# Reworking a nanobody against flagellar protein FlgN

The target is the flagellar protein FlgN from Burkholderiaceae, in a sequence that may be one domain of it: MTRGEAVKRLIMNLRGDLARYEAFGDLLEKQLLAALSHDGVEMSRINAEVLVLAETLSVNLKARRVLAASIVGGDGPATIGDVLAKLSAAPREVLSRESQRFAECVERCKRLNERNAELIVSQQEILQRVFQKGDDLYAPN

The binder is a nanobody of 115 residues, numbered like the target sequentially along its chain, and it starts as: QVQLQESGGGLVQAGGSLRLSCAVSGITVSEANLYWYRQAPGKQRELVAIILVSGSTKYADSAKGRFTISRDNTKNTVYLQMDNLKPEDTAVYYCNAMDRYGDYWGQGTQVTVSS

Modelled complex:
Amino acid sequence: MTRGEAVKRLIMNLRGDLARYEAFGDLLEKQLLAALSHDGVEMSRINAEVLVLAETLSVNLKARRVLAASIVGGDGPATIGDVLAKLSAAPREVLSRESQRFAECVERCKRLNERNAELIVSQQEILQRVFQKGDDLYAPN
Amino acid sequence: QVQLQESGGGLVQAGGSLRLSCAVSGITVSEANLYWYRQAPGKQRELVAIILVSGSTKYADSAKGRFTISRDNTKNTVYLQMDNLKPEDTAVYYCNAMDRYGDYWGQGTQVTVSS
Repeated sequence: MTRGEAVKRLIMNLRGDLARYEAFGDLLEKQLLAALSHDGVEMSRINAEVLVLAETLSVNLKARRVLAASIVGGDGPATIGDVLAKLSAAPREVLSRESQRFAECVERCKRLNERNAELIVSQQEILQRVFQKGDDLYAPN
Repeated sequence: QVQLQESGGGLVQAGGSLRLSCAVSGITVSEANLYWYRQAPGKQRELVAIILVSGSTKYADSAKGRFTISRDNTKNTVYLQMDNLKPEDTAVYYCNAMDRYGDYWGQGTQVTVSS
């Protein structure tokens, strides 16, 4: 796989998960509403969707790590900053912009989850997995 | 700079009414989810009312039928109308806004309901 192909796939992977994090934030908003109205059926539906999203995000994160390592060239983990340093101006600008949007969506979901934690104790373990592993390749430092 | 400033709190007799206001600057209220929370001494902060970007509203059980959240997009202001107040409603009331970029809190306004 060429570096150009790997960069293209990385951007598309980030865009796909950006949409998934946007949907995740919407689910977290619905979760608060369901908790407030004591809607157990809706809560169960939301929890099932959250679990599916969490698994999909985990798979895609692993794929991003492989792509980033391929771009940077090495055996160690590669950060988004390491990847950006390897790129010429045009693809660097695109990836930097997409990565910033991605980080903003993740931070929104973290804020929503923290707010919900007071009311929705059973969700903490699932969401901890999503956020605990999520800073390798999606947030600038 | 985003700022939320609550007003309209005070001392009121049980059964009375108050209207809380939250003046918002730096963001547009029609583009944010808006919340009222309250915190009584020694207790955890609790959610009282929500108004979403869509205009949909939801209330905690303790507030249903007595409290109404609303917004005025032209004044960029959020309101909480509180009717039939009870001593249990005594708390500091906080305005909160969340948009796609941040989570913003006011300083709070004291509501005291005497029996």

Every structure and every effect on binding described here comes from a structure prediction model's own scoring of the interface; nothing was measured, and whether any of these designs really binds is unknown.

## 1. N33A

Asn33 sits in CDR1 of the binder, where its side chain hydrogen-bonds to the target's Glu29. This replacement swaps it for alanine, which is smaller and has no polar group to offer.

The variant is inferior by the score, by a plain margin, so the starting design remains the baseline. The model does not settle on a placement for Ala33. A likely reason is the loss of the polar partner for Glu29, a charged residue that alanine cannot hydrogen-bond through its side chain.

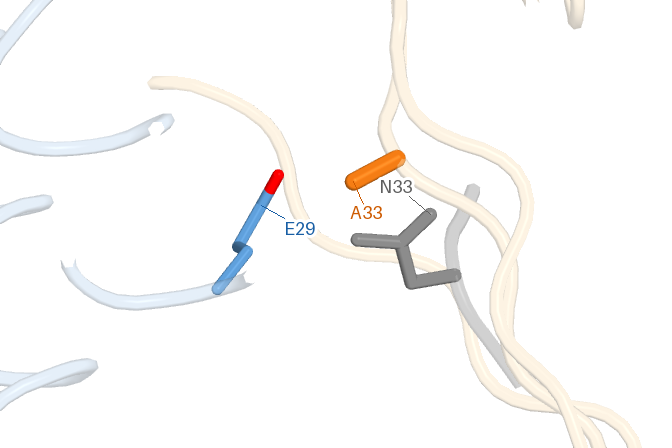
N33A, with the old side chain in gray, the new one in orange and the target's Glu29 in blue. Throughout, dashed lines are the polar contacts of just the one model drawn; the discussion ignores those that don't recur across predictions.

## 2. K58N

Lys58 lies in CDR2 and packs against the target's Leu33. The replacement puts asparagine there, trading a long, positively charged side chain for a shorter, neutral, polar one.

The calculation strongly favors this change, and K58N is carried forward in the new baseline. Asn58 now hydrogen-bonds to the backbone of the target's Leu33 and to Ser37, and it packs against Leu36. Nearby, the binder's Leu52 gains packing on Leu33 and Lys64 gains a hydrogen bond to the backbone of Leu36, while Ile50 gives up its packing on Leu36. The probable reason is that a compact, uncharged side chain suits this patch of leucines and serine better than a long charged one.

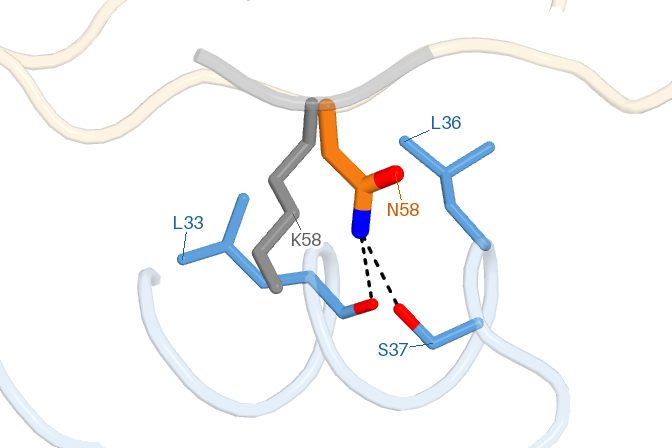
K58N, with the target's Leu33, Leu36 and Ser37.

## 3. D103E

Asp103, near the end of CDR3, forms a salt bridge with the target's Arg115. Glutamate keeps the negative charge but carries it on a longer side chain.

The modelled interface deteriorates badly, and the baseline stays as it was. Glu103 has no placement the model is sure of, so no contact can be credited to it. Since the charge is unchanged, the extra length is the likely culprit.

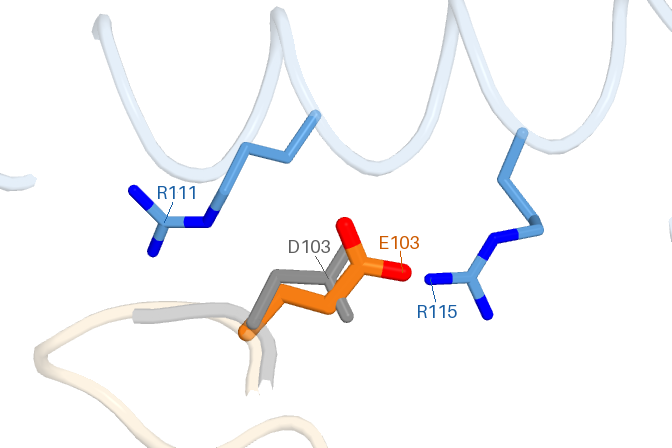
D103E, the variant laid onto the earlier design's pose, with the target's Arg111 and Arg115.

## 4. N58F, R100Y, D103E

Three replacements arrive together. In CDR2, Asn58, with its hydrogen bonds to Ser37 and the backbone of Leu33 and its packing on Leu36, becomes phenylalanine. In CDR3, Arg100, whose backbone hydrogen-bonds to the target's Arg111, becomes tyrosine, and Asp103, the salt-bridge partner of Arg115, becomes glutamate.

Predicted affinity is much lower than for the baseline, which is kept. None of the three new side chains is positioned with confidence. D103E also brought a large loss alone in step 3, so it may account for much of this one; what N58F and R100Y add cannot be told.

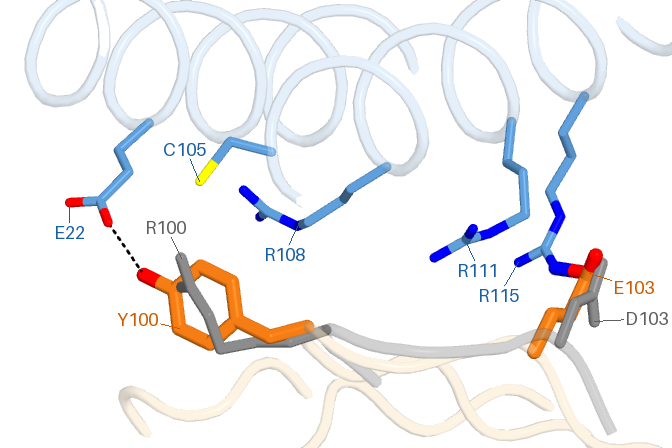
R100Y and D103E, with the target's Glu22, Cys105, Arg108, Arg111 and Arg115.

## 5. D103Y

Here Asp103 is replaced alone again, this time by tyrosine. The aspartate's salt bridge with the target's Arg115 is what is at stake: tyrosine is bulky, aromatic and uncharged.

The calculation disfavors the change heavily, and the baseline is unchanged. The model gives Tyr103 no dependable position. The inference is that Arg115 loses the opposite charge it was paired with, and a much larger side chain has to fit in the same place.

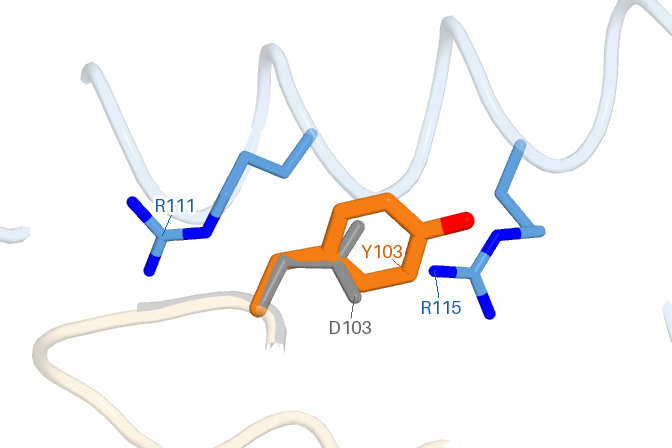
D103Y, the variant laid onto the earlier design's pose, with the target's Arg111 and Arg115.

## 6. D99S, Y101F, G102T

This step alters three CDR3 neighbors. Asp99 reaches the target's Arg111 through a backbone hydrogen bond, Tyr101 packs on Glu104, and Gly102 makes only light contact with Arg111. They become serine, phenylalanine and threonine.

The result is far inferior by the score, and none of the three is carried forward. All of the new residues are left without a trustworthy placement. The contacts do not explain the size of the drop, nor which replacement matters most.

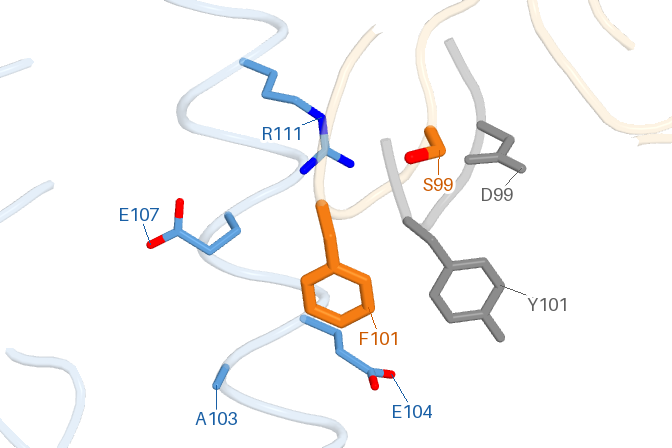
D99S and Y101F, the variant laid onto the earlier design's pose, with the target's Ala103, Glu104, Glu107 and Arg111.

## 7. S56G

Ser56 is a CDR2 residue at the fringe of the interface, just grazing the target's Leu33. Glycine removes its side chain altogether.

The modelled interface is much worse for it, and serine stays in the baseline. Gly56 keeps no lasting contact with the target. Losing so slight a touch does not account for so large a fall, and the contacts offer no better explanation.

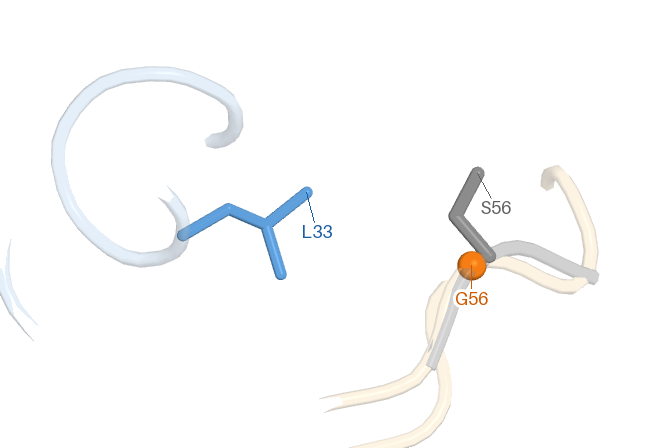
S56G, with the target's Leu33.

## 8. R100K, G102N, D103E

Three CDR3 positions change at once. Arg100, with its backbone hydrogen bond to the target's Arg111, becomes lysine, which keeps the positive charge. Gly102, lightly touching Arg111, becomes asparagine. Asp103, bridged to Arg115, becomes glutamate.

Predicted affinity drops sharply, leaving the baseline in place. The model cannot say with confidence where any of the new side chains goes. D103E again suffices as a possible cause, given its result alone in step 3, so the step says little about lysine at 100 or asparagine at 102.

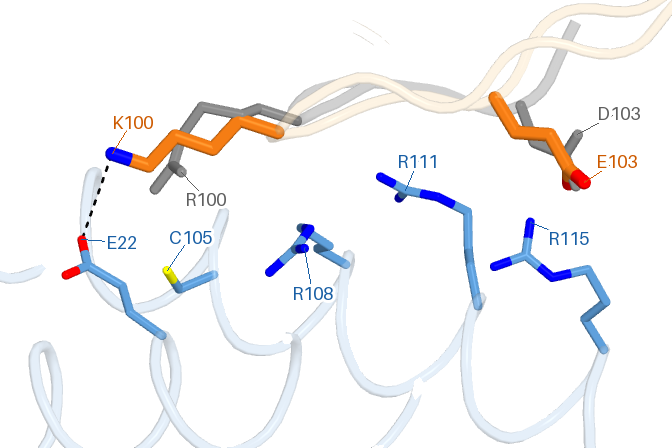
R100K and D103E, with the target's Glu22, Cys105, Arg108, Arg111 and Arg115.

## 9. Y59L, M98L, D103K

Tyr59 in CDR2 has a faint contact with the target's Leu36 and becomes leucine. Met98 in CDR3 packs on Arg111 and Leu112 and also becomes leucine. Asp103, which holds the salt bridge with Arg115, becomes lysine.

By the score this variant is inferior by a wide margin, and the baseline stands. No new side chain has a secure position. One likely contributor is D103K, which would set a positive charge near the target's positive Arg115, but the three effects are not separated.

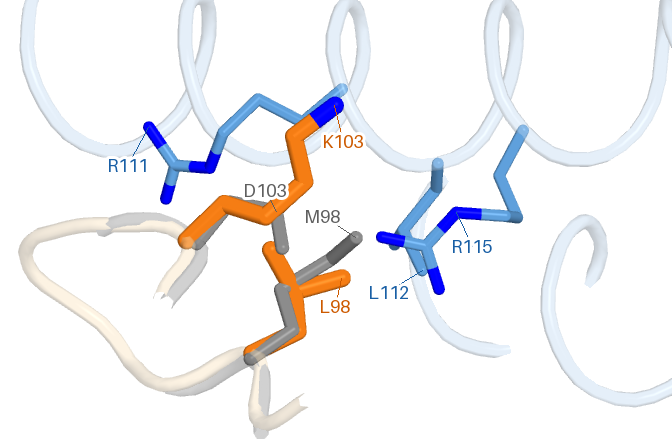
M98L and D103K, the variant laid onto the earlier design's pose, with the target's Arg111, Leu112 and Arg115.

## 10. N33G, G102L, D103E

Asn33 in CDR1, hydrogen-bonded to the target's Glu29, becomes glycine. In CDR3, Gly102, which brushes Arg111, becomes leucine, and Asp103, the partner of Arg115, becomes glutamate.

The calculation disfavors the trio strongly, so none is kept. Again the model finds no clear placement for the new residues. Glycine, like the alanine of step 1, lacks a side chain that can hydrogen-bond to Glu29, but with D103E present its share of the loss stays unknown.

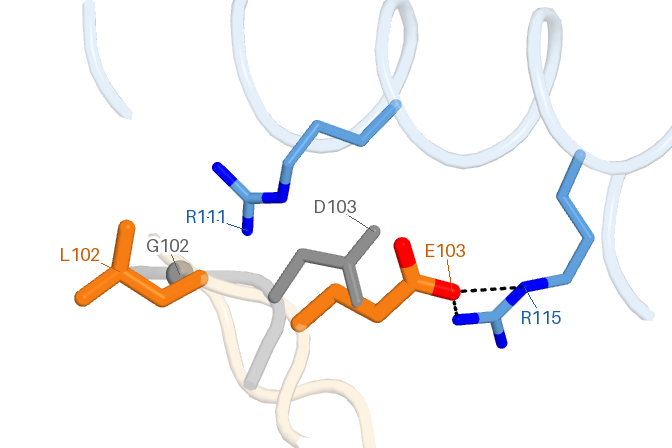
G102L and D103E, with the target's Arg111 and Arg115.

## 11. Y35H

Tyr35 in CDR1 lightly touches three target residues in the baseline: Leu32, Leu112 and Arg115. Histidine is also aromatic, but smaller.

The modelled interface deteriorates by a large margin, and Tyr35 is retained. His35 is not placed with any certainty. A tentative reading is that the smaller ring fills less of the space beside the two leucines, though the light contacts of Tyr35 alone would not predict so heavy a loss.

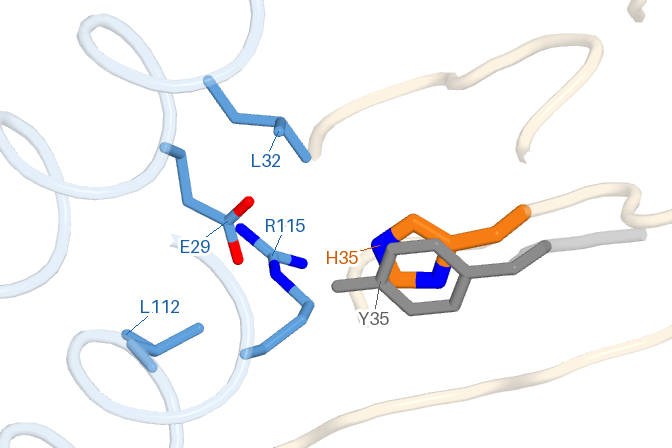
Y35H, with the target's Glu29, Leu32, Leu112 and Arg115.

## 12. N33I, R100Q, Y101S

Asn33, with its hydrogen bond to the target's Glu29, becomes isoleucine. In CDR3, Arg100, which hydrogen-bonds to Arg111 through its backbone, becomes glutamine, and Tyr101, packed on Glu104, becomes serine.

Predicted affinity is far lower than the baseline's, and the baseline persists. The positions of the three new side chains are all in doubt. Isoleucine cannot replace the polar contact with Glu29, and serine is much smaller than tyrosine; either could contribute, but the step does not isolate them.

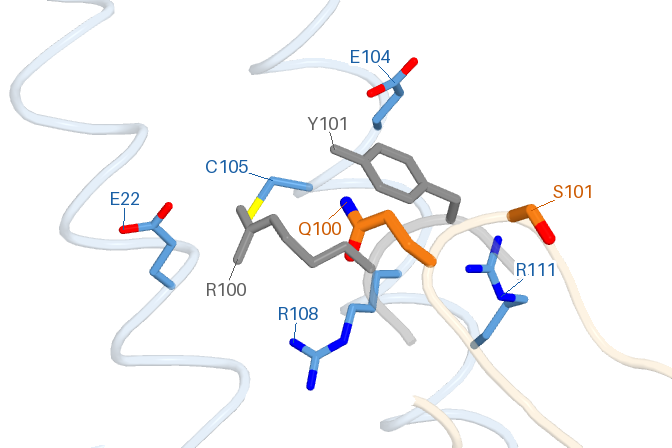
R100Q and Y101S, with the target's Glu22, Glu104, Cys105, Arg108 and Arg111.

## 13. N33A, V53R, N58A

Asn33, hydrogen-bonded to the target's Glu29, becomes alanine. Val53 in CDR2, which has no steady contact with the target, becomes arginine. Asn58, with its hydrogen bonds to Ser37 and the backbone of Leu33 and its packing on Leu36, becomes alanine.

The combination is plainly superior by the score, and all three replacements enter the new baseline. Arg53 forms salt bridges with the target's Asp26 and Glu29, despite lying close to the like-charged Arg108. Ala33 packs on Glu29, and Ala58 packs on Leu33 and Leu36. Among the binder's other residues, Ile50 gains packing on Leu36, Leu52 on Lys30 and Arg100 on Glu104, while Lys64 loses its hydrogen bond to the backbone of Leu36. The new pairing of opposite charges at Arg53 is a plausible source of the gain, but no variant tests it alone.

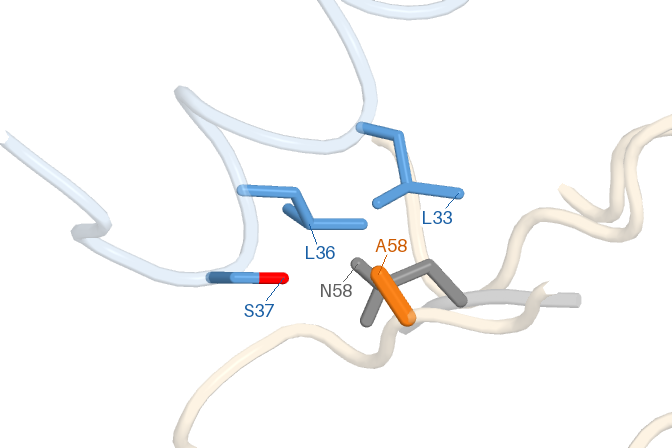
N58A, with the target's Leu33, Leu36 and Ser37.

## 14. M98R

Met98 in CDR3 packs on the target's Arg111 and Leu112. Arginine replaces this uncharged, greasy side chain with a positively charged one.

The calculation turns heavily against the variant, and Met98 remains in the baseline. The model reaches no firm position for Arg98. The likely problem is charge: the replacement brings a positive side chain to a spot beside the target's own Arg111.

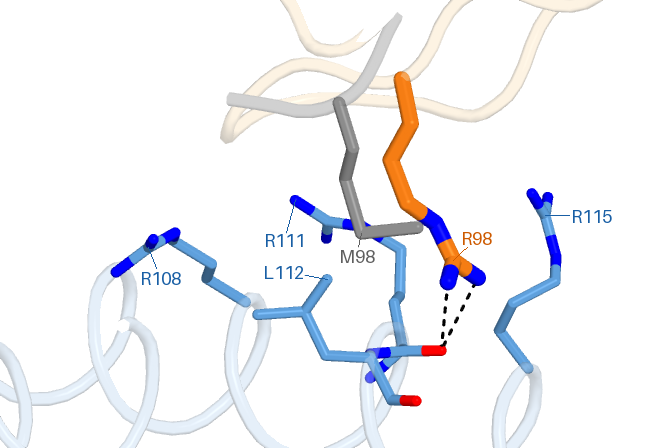
M98R, with the target's Arg108, Arg111, Leu112 and Arg115.

## 15. A58Y, G102I, D103Y

Ala58 in CDR2, packed on the target's Leu33 and Leu36, becomes tyrosine. Gly102, in passing contact with Arg111, becomes isoleucine. Asp103, in its salt bridge with Arg115, becomes tyrosine.

Far inferior by the score, the variant is dropped. This time the contacts can be read. Tyr58 still packs on Leu33 and Leu36, Ile102 has no steady contact, and Tyr103 hydrogen-bonds to and packs on Arg115. The binder's Arg100 gains a salt bridge with Glu104, and Tyr101 gains packing on Glu107 and Arg108. Against that, Ala33 loses its packing on Glu29, Tyr37 its hydrogen bond to Arg115, and Leu47 its packing on Leu32. A plausible reason is that tyrosine's contacts with Arg115 do not make up for the lost opposite charge.

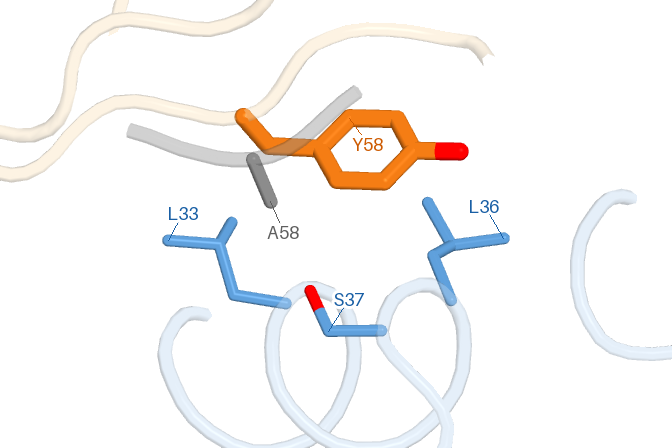
A58Y, with the target's Leu33, Leu36 and Ser37.

## 16. Y35V, R53D, M98G

Tyr35, lightly touching the target's Glu29, Leu32, Leu112 and Arg115, becomes valine. Arg53, salt-bridged to Asp26 and Glu29, becomes aspartate. Met98, packed on Arg111 and Leu112, becomes glycine.

The modelled interface is far poorer, and the baseline is untouched. None of the new residues has a reliable placement. R53D would put a negative charge near two target acids, a likely handicap, but the other two replacements also remove bulk, and the loss cannot be divided among them.

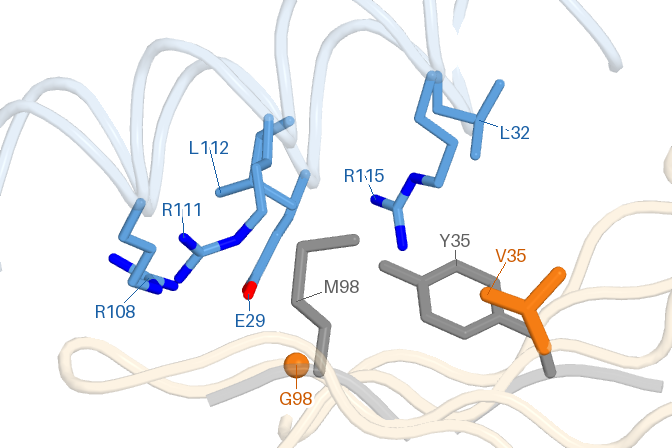
Y35V and M98G, with the target's Glu29, Leu32, Arg108, Arg111, Leu112 and Arg115.

## 17. L52F, R53T, Y59M

All three changes fall in CDR2. Leu52, packed on the target's Glu29, Lys30 and Leu33, becomes phenylalanine. Arg53, in salt bridges with Asp26 and Glu29, becomes threonine. Tyr59, skimming Leu36, becomes methionine.

Predicted affinity is much lower, and the baseline holds. The new side chains are all uncertainly placed. Threonine has no charge to offer the two acids, which may be part of the cause, though nothing here separates it from its companions.

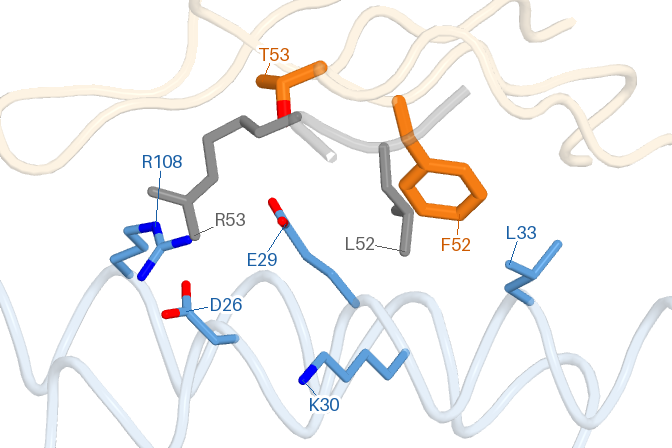
L52F and R53T, with the target's Asp26, Glu29, Lys30, Leu33 and Arg108.

## The design that results

The best design overall is the one from step 13. It differs from the start by N33A, V53R and, at position 58, lysine replaced by alanine by way of asparagine. The calculation places it far above the starting design, with a confidently predicted interface.

The final binder sequence is: QVQLQESGGGLVQAGGSLRLSCAVSGITVSEAALYWYRQAPGKQRELVAIILRSGSTAYADSAKGRFTISRDNTKNTVYLQMDNLKPEDTAVYYCNAMDRYGDYWGQGTQVTVSS

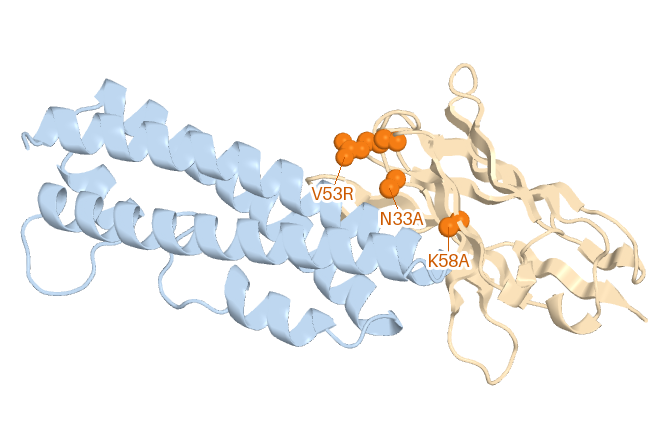
The whole final complex, with the target in pale blue, the binder in pale orange and the side chains that differ from the start as orange spheres.

## What this target wants from a binder

The predictions most clearly favor a short acid at binder position 103, facing the target's Arg115. Glutamate and tyrosine each bring a large loss alone, and lysine fares no better in company. Keep aspartate: neither the right charge on a longer side chain nor an aromatic contact serves as a substitute.

Beside it, position 98 favors an uncharged, greasy side chain against Arg111 and Leu112. Arginine is heavily disfavored there on its own; leucine and glycine appear only in losing combinations, so methionine is the safe choice.

Facing Leu33 and Leu36, position 58 favors something small and uncharged. Asparagine clearly beats lysine alone, and alanine belongs to the best combination. Phenylalanine and tyrosine appear only alongside changes at 103, so the case against large aromatics is weaker. The binder's Leu47, Ile50 and Leu52 add greasy packing to the same helix and are best left in place.

Near Asp26 and Glu29, position 53 favors a positive charge, although arginine's benefit was never isolated, and aspartate and threonine lost only in company. Position 33 depends on its surroundings: alanine is worse alone in the starting design, yet part of the best one.

Tyr35 and Ser56 are worth keeping, since one replacement alone at each costs a great deal in the predictions, for reasons the contacts do not fully show. At positions 99 to 102, every replacement tried came in a losing group, so caution is advised there, not a firm rule. Above all, avoid placing positive charge against the target's arginines or negative charge against its acids.